Scientist: The target is a bacterial TIGR04540 family protein: MNILKNPTTVKLLAAQLILACDAYISMKISEKQFKDLIFHYASYHGTKLFSHNGINPTVINRIGKKRLELVNIMLQGFQYKL

The starting antibody Fv, with each chain numbered sequentially, is: VH: QVQLQESGPGLVKPSETLSLTCTVSGFPISGYQWHWVRQAPGKGLEWLGVIFLGFGTRYNTPFTSRLTISVDTSKNQFSLKLSSVTAADTAVYYCAKDEDLTFAHWGQGTLVTVSS VL: EIVLTQSPDFQSVTPKEKVTITCRASQSVNSDLHWYQQKPDQSPKLLIKHATTLDSGIPSRFSGSGSGTDFTLTINSLEAEDAATYYCQQVRNLPLTFGQGTKLEIK

Co-folded model of the target and the binder:
């Protein structure tokens, strides 16, 4: 699976989230691999992933409601203190 | 502390539907993948299928016409229905949680006998 | 479908000896192969994950090796409690498949 760890734009980040979600859904990556990637994006690309007090609306619009639900489940327990 | 427990009738008549439930304790069903595996007496392990709530199911090829796997989130349970059973469906049935593409957590198994 | 063929089907073994069980895949599974131990009337127990990694709490006398199509489970000094049936499993492609099993008995 060829997923970019360090996407440079919000559009690229959303594209990687689609690939990661779909890989997890199809059992191409494990739960741990998926969660580690989501935590990485939250930690190092938080300015692209988040906006104000939630997931960036541009990301939400691009990945869709079902994938957003998976991302939120994986983010449970993530601490992104400023 | 994930615990899985199979339950259901131990005896099913030929041509009827085998129905089993796996109760999951200590972990939510949503957002994860859940499997059924069976083992005929004295035989090996056979993967039946997987469910991912909201995303669907995948079944082993021989079972695509007879097998249904479903989830009841209010009870934190997932279930198996196998229609039109024969003696060849006599087996111990296991449920398992997918964890890093492994089955680290299994139920204890329940024997289902298909007999007149 | 990826077929896994184990060898031998059955082996009677003396305590303290080294035991080797093989698993051959009909096509490459890379390292997406696991080993399970099953004792009579019990659920399978994960031993080795991803071909070589011991699961937590598994004794160090167990080891796994191989990649691609040829895999080996080794028990370096067999103990009486190791009498069981051993299964390999591939998780590279759906459907998920198991080997036919290798039964170990103690002489």
């Amino acid at each position: 699976m060829n997923i970019l760890k360090n996407p440079t734009t919000v559009k690229l980040l959303a594209a990687q989230l689609i690939l990661a979600c779909d890989a997890y859904i199809s059992m191409k990556i494990s739960e741990k691999q998926f969660k580690d990637l989501i935590f990485h994006y939250a930690s190092y690309h938080g300015t692209k992933l988040f906006s104000h007090n939630g997931i960036n609306p541009t990301v939400i619009n691009r990945i869709g409601k079902k994938r957003l639900e998976l991302v939120n489940i994986m983010l449970q327990g993530f601490q992104y203190k400023l | 502390q994930v615990q899985l427990q199979e339950s259901g009738p131990g005896l099913v008549k030929p041509s009827e539907t085998l129905s089993l439930t796996c109760t999951v304790s200590g972990f939510p069903i949503s957002g994860y993948q859940w499997h059924w595996v069976r083992q005929a007496p004295g035989k090996g392990l056979e993967w039946l299928g997987v469910i991912f709530l909201g995303f669907g199911t995948r079944y082993n090829t021989p079972f695509t016409s007879r097998l249904t796997i479903s989830v009841d989130t209010s009870k934190n349970q997932f279930s198996l229905k196998l229609s039109s059973v024969t003696a060849a469906d006599t087996a111990v049935y296991y449920c398992a949680k997918d964890e890093d593409l492994t089955f680290a957590h299994w139920g204890q198994g329940t024997l289902v006998t298909v007999s007149s | 479908e990826i077929v896994l063929t184990q060898s031998p089907d059955f082996q009677s073994v003396t305590p303290k000896e080294k035991v080797t069980i093989t698993c051959r895949a009909s096509q490459s599974v890379n390292s997406d192969l696991h080993w399970y131990q099953q004792k009579p009337d019990q659920s399978p127990k994960l031993l080795i994950k991803h071909a070589t990694t011991l699961d937590s709490g598994i004794p160090s006398r167990f080891s796994g090796s191989g990649s691609g199509t040829d895999f080996t489970l080794t028990i370096n000094s067999l103990e009486a409690e190791d009498a069981a049936t051993y299964y390999c499993q591939q998780v590279r492609n759906l459907p998920l498949t198991f080997g036919q099993g290798t039964k170990l008995e103690i002489k």

All structures and binding effects here are computed predictions, not laboratory measurements.

The first round pairs heavy Gly31Pro with light Arg92Leu. What happens?

Colleague: Heavy Gly31 hydrogen-bonds through its backbone to target Tyr24, while light Arg92 has no lasting contact. The pair is predicted to impair binding severely, and the variant cannot be placed reliably. Proline may restrict a loop shape that glycine permits, though either replacement could be responsible.

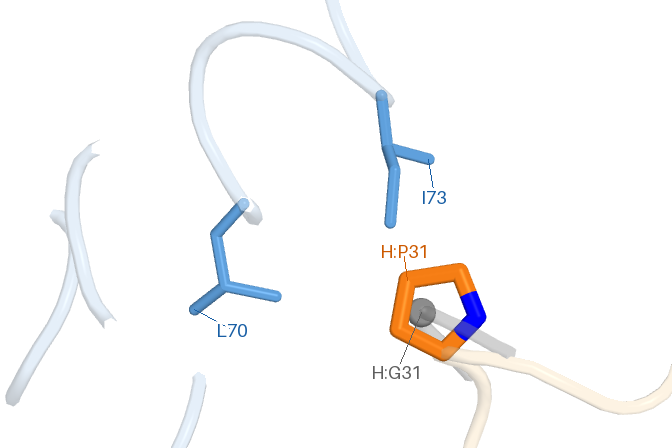
Heavy Gly31Pro is overlaid on the template's pose near target Leu70 and Ile73, with the old residue gray, the new orange and the target blue. Dashes in these pictures mark polar contacts in a single prediction; a bond that most other predictions lack is treated as absent in the text.

Scientist: What about heavy Gln33Trp?

Colleague: The glutamine hydrogen-bonds to the backbone of target Tyr24 and rests against Met27. Tryptophan is predicted to impair binding. Its contacts are uncertain, but the double ring may be too bulky to preserve that bond.

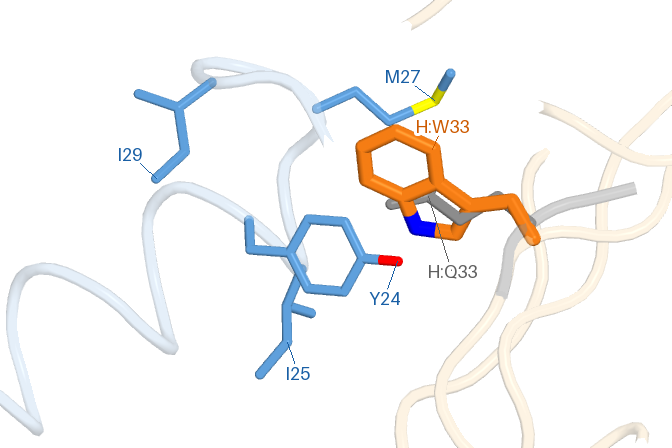
Heavy Gln33Trp is shown with target Tyr24, Ile25, Met27 and Ile29.

Scientist: And heavy Phe55Ser with heavy Asp100Pro?

Colleague: The phenylalanine lies against target Ile25, Lys66 and Leu70, and the aspartate touches target Lys32 and bonds to its backbone. Together, the replacements are predicted to impair binding greatly. No dependable pose emerges, so lost hydrophobic cover and a stiffened loop are only possible explanations.

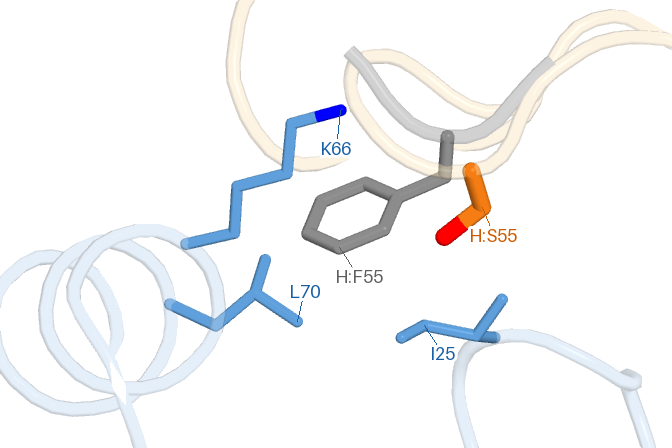
Heavy Phe55Ser is overlaid on the template's pose beside target Ile25, Lys66 and Leu70.

Scientist: How does heavy Gly31Tyr fare alone?

Colleague: Replacing this glycine, whose backbone bonds to target Tyr24, is predicted to impair binding sharply. The arrangement of the complex is unresolved, but there is probably little room here for a large side chain.

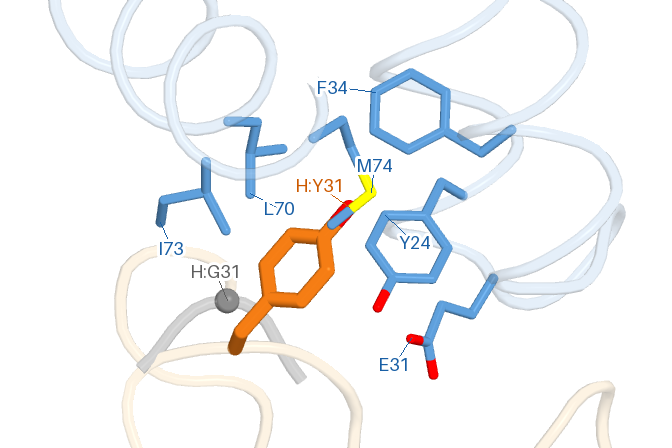
Heavy Gly31Tyr is overlaid on the template's pose among target Tyr24, Glu31, Phe34, Leu70, Ile73 and Met74.

Scientist: What comes of heavy Gln33Ile plus heavy Asp100Gln?

Colleague: The original residues bond to the target backbone at Tyr24 and Lys32, respectively. This combination is predicted to impair binding substantially and yields no trustworthy pose. Isoleucine's side chain cannot hydrogen-bond, which may contribute.

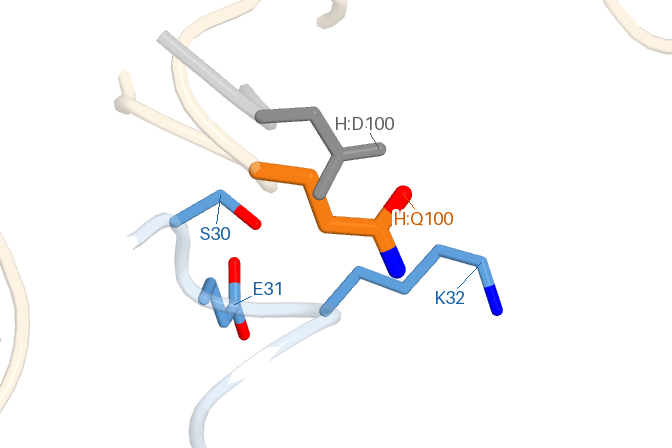
Heavy Asp100Gln appears beside target Ser30, Glu31 and Lys32.

Scientist: And heavy Ser30Leu with heavy Asp100Glu?

Colleague: The serine grazes target Ile73, and the aspartate holds the target's Lys32 backbone. These replacements are predicted to impair binding, with the new contacts unclear. Glutamate keeps the charge, so its extra length or leucine's bulk could be the cost.

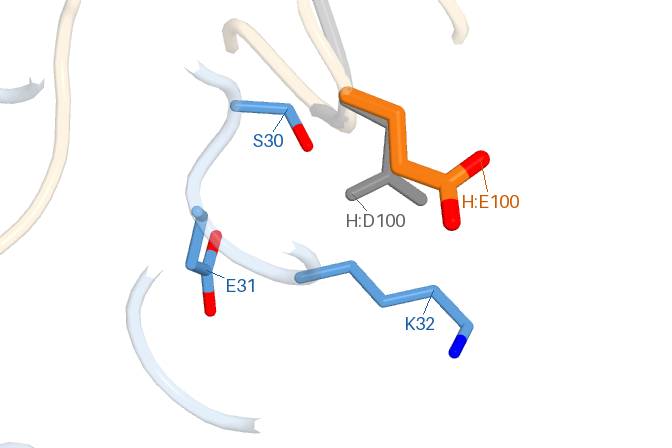
Heavy Asp100Glu is overlaid on the template's pose near target Ser30, Glu31 and Lys32.

Scientist: How about heavy Gln33Leu and heavy Leu101His?

Colleague: Both original residues touch target Met27; the glutamine also bonds to target Tyr24, and the leucine meets target Ser30. Changing both is predicted to impair binding severely. Without a reliable pose, I can only suggest a lost hydrogen bond and poorer packing around the methionine. The starting design remains the template.

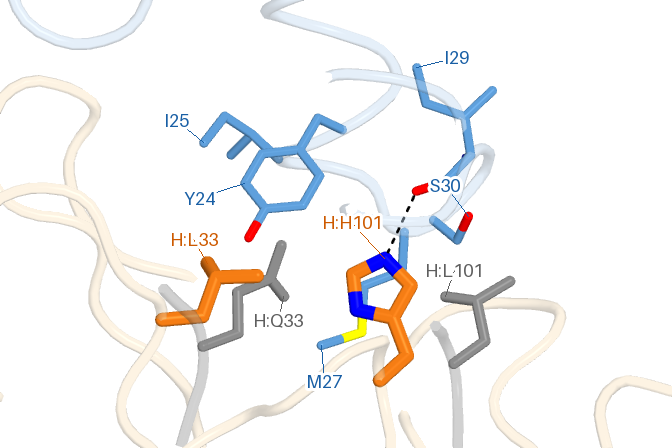
Heavy Leu101His and Gln33Leu are shown with target Tyr24, Ile25, Met27, Ile29 and Ser30.

Scientist: What do heavy Gln33His and heavy Phe52Leu do?

Colleague: The glutamine contacts target Tyr24 and Met27, while the phenylalanine, in CDR-H2, covers target Tyr24, Ile25 and Leu70. This pair is predicted to improve binding greatly, and the variant becomes the template. Histidine bonds to the backbones of target Tyr24 and Ile25 and nestles against both residues and Met27. Leucine keeps only the Ile25 contact, and heavy Asp100 loses its bond to target Lys32. A compact ring with two nitrogens plausibly suits this exposed backbone, and the smaller leucine may make room, but their contributions cannot be separated.

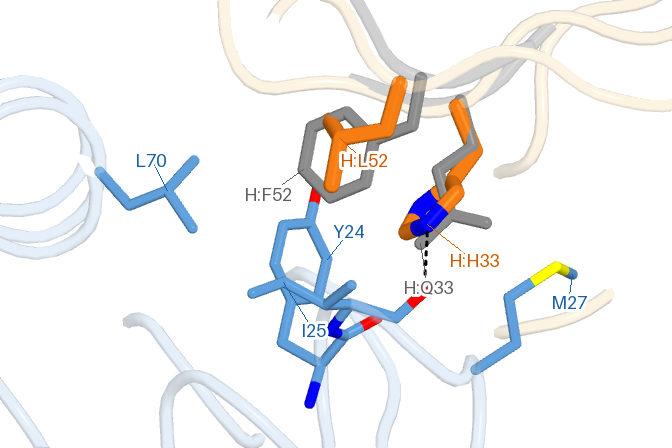
Heavy Gln33His and Phe52Leu appear with target Tyr24, Ile25, Met27 and Leu70.

Scientist: What about light Asp32Arg?

Colleague: That CDR-L1 aspartate has no persistent target contact. Arginine is predicted to improve binding and joins the template. It hydrogen-bonds to the backbone of target Lys28, while heavy Leu52 gains contact with target Tyr24. Arginine's length and hydrogen-bond donors probably let it engage a carbonyl that aspartate cannot.

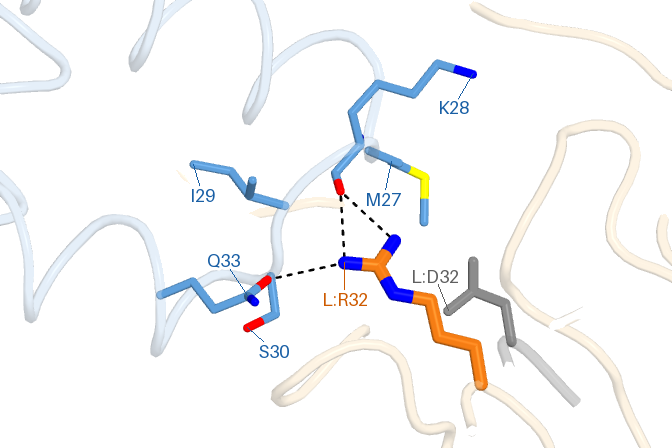
Light Asp32Arg is shown beside target Met27, Lys28, Ile29, Ser30 and Gln33.

Scientist: And heavy Ser30Arg with heavy Asp98Ile?

Colleague: The serine only brushes target Ile73, and the CDR-H3 aspartate skims target Met27 and Glu31. The two replacements are predicted to improve binding, so both enter the template. Arginine forms a salt bridge with target Glu69 and leans on Ile73, while isoleucine settles against target Met27. Heavy Leu101 leaves that methionine, and heavy Asp100 loses a hydrogen bond to target Ser30. The added charge pairing and nonpolar contact seem to outweigh those losses.

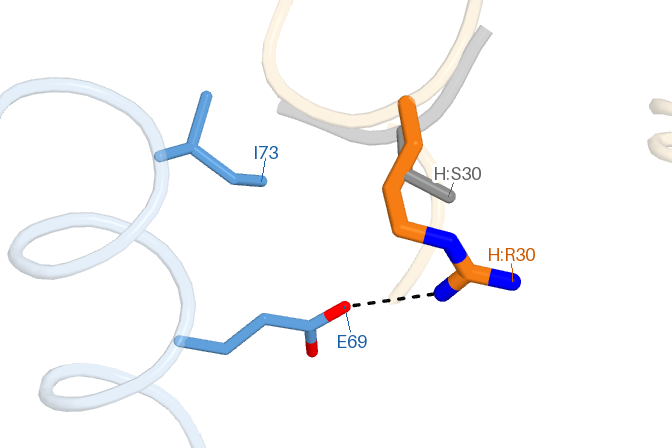
Heavy Ser30Arg appears with target Glu69 and Ile73.

Scientist: What follows from heavy Ile98Val and heavy Leu101Val?

Colleague: The isoleucine touches target Met27, and the leucine target Ser30. Predicted binding is essentially unchanged, so the template stays. Heavy Val98 loses steady contact, but heavy Val101 meets target Glu31, Lys32 and Lys35, bonding to Glu31 through its own backbone. Heavy Glu99 and light Arg32 also add contacts, so gains and losses may cancel.

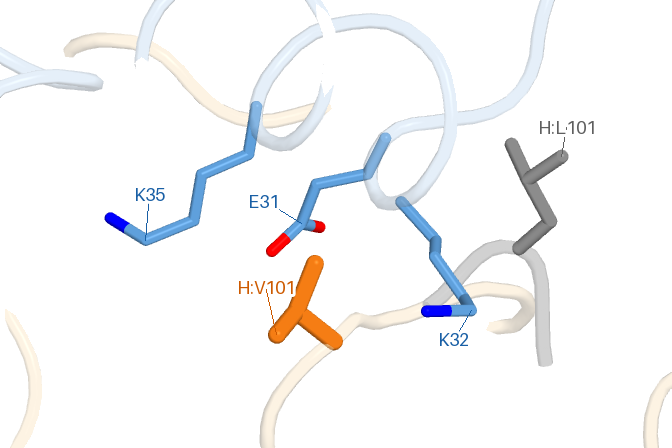
Heavy Leu101Val is shown near target Glu31, Lys32 and Lys35, with the template overlaid on the new pose.

Scientist: How does the round with heavy Gly31Tyr and heavy Tyr32Ile go?

Colleague: The glycine bonds to target Tyr24, and the original tyrosine lies against target Glu31, Ile73 and Met74. Replacing them is predicted to impair binding strongly. The new tyrosine touches target Ile73, and isoleucine meets target Tyr24 and Ile25. The glycine's backbone bond disappears, as does the salt bridge from heavy Lys97 to target Glu31, suggesting that the loop accommodates these residues at the expense of polar contacts.

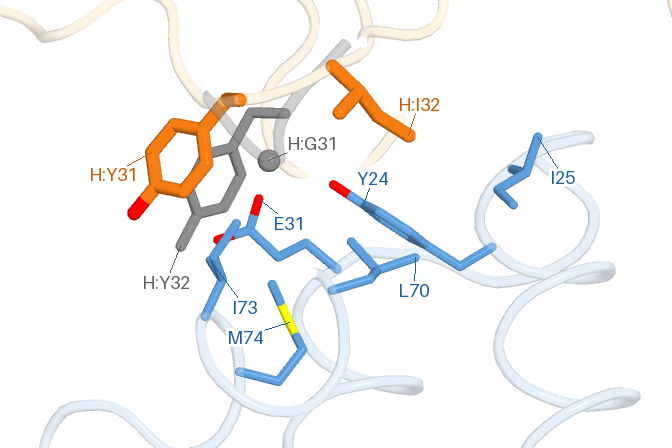
Heavy Gly31Tyr and Tyr32Ile appear among target Tyr24, Ile25, Glu31, Leu70, Ile73 and Met74.

Scientist: And heavy His35Trp with heavy Asp100His?

Colleague: Heavy His35 rests on target Met27, while the aspartate now scarcely reaches target Ser30 and Glu31. The change is predicted to impair binding greatly. Tryptophan still touches target Met27, and the new histidine meets target Lys32, so the contacts do not explain the loss.

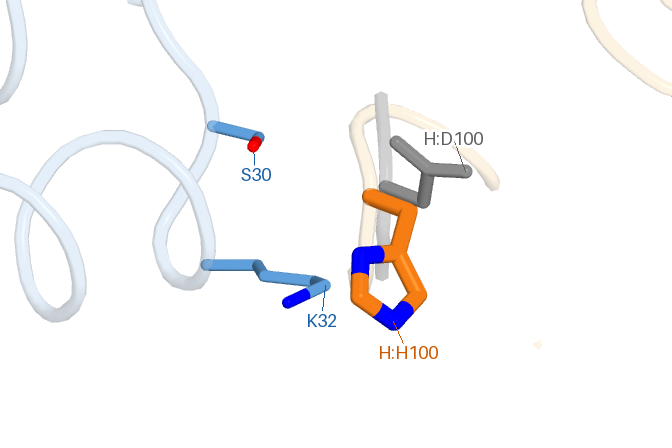
Heavy Asp100His is shown beside target Ser30 and Lys32.

Scientist: What about heavy Gly31Arg with light Arg32Gln?

Colleague: The glycine bonds to target Tyr24, and the light-chain arginine to the target's Lys28 backbone. These replacements are predicted to impair binding severely, and both bonds vanish. Heavy Arg31 forms a salt bridge with target Glu31 but sits near the positive target Lys35. Heavy Arg30 loses its bridge, and heavy Tyr32 leaves target Ile73 and Met74. One new charge pair apparently cannot repay so much disruption.

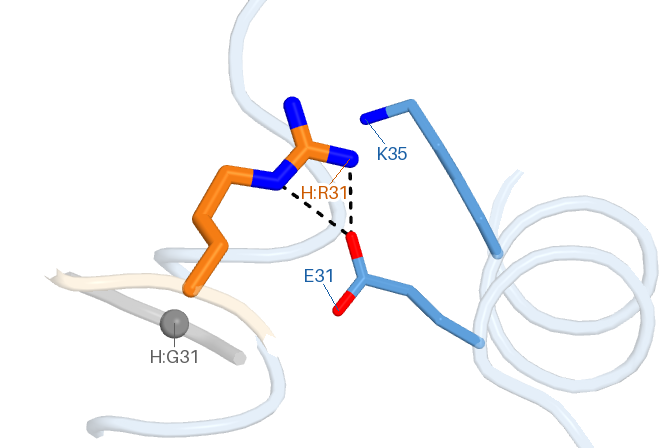
Heavy Gly31Arg appears near target Glu31 and Lys35, with the template overlaid on the new pose.

Scientist: And heavy Arg30Ile with heavy His33Met?

Colleague: The arginine pairs with target Glu69, and the histidine bonds to the target backbone at Tyr24 and Ile25. Exchanging both is predicted to impair binding sharply. Isoleucine only grazes target Ile73, while methionine keeps histidine's packing partners without its hydrogen bonds. Nonpolar contact seems a poor substitute for the lost bridge and bonds.

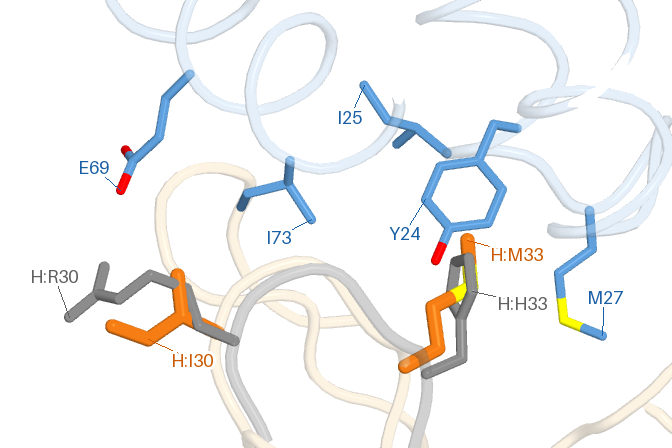
Heavy His33Met and Arg30Ile are shown with target Tyr24, Ile25, Met27, Glu69 and Ile73.

Scientist: Which design ranks best overall?

Colleague: The template carrying heavy Ser30Arg, Gln33His, Phe52Leu and Asp98Ile with light Asp32Arg, a set predicted to improve binding greatly over the start: VH: QVQLQESGPGLVKPSETLSLTCTVSGFPIRGYHWHWVRQAPGKGLEWLGVILLGFGTRYNTPFTSRLTISVDTSKNQFSLKLSSVTAADTAVYYCAKIEDLTFAHWGQGTLVTVSS VL: EIVLTQSPDFQSVTPKEKVTITCRASQSVNSRLHWYQQKPDQSPKLLIKHATTLDSGIPSRFSGSGSGTDFTLTINSLEAEDAATYYCQQVRNLPLTFGQGTKLEIK

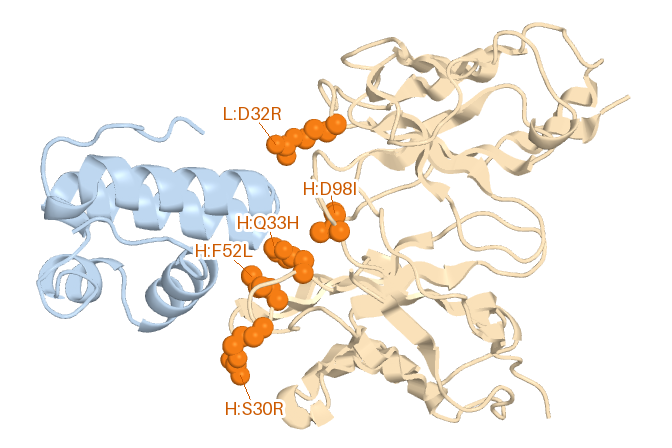
The final complex shows the target in pale blue and the binder in pale orange, with replaced side chains as orange spheres.

Scientist: What does this target want from a binder?

Colleague: The predictions favor hydrogen bonds to its exposed backbone, from a compact histidine at heavy 33 to target Tyr24 and Ile25, and from a long arginine at light 32 to target Lys28. They favor close packing nearby: heavy His35 and Ile98 on target Met27, heavy Leu52 and Phe55 on target Ile25, and aromatic heavy Tyr32 on target Ile73 and Met74. Positive side chains at heavy 30 and 97 pair with target Glu69 and Glu31.

They also favor keeping glycine at heavy 31 and avoiding tryptophan at heavy 33. Aliphatic residues or methionine at heavy 33, tryptophan at heavy 35 and serine at heavy 55 look unfavorable too, although each appears only alongside another replacement.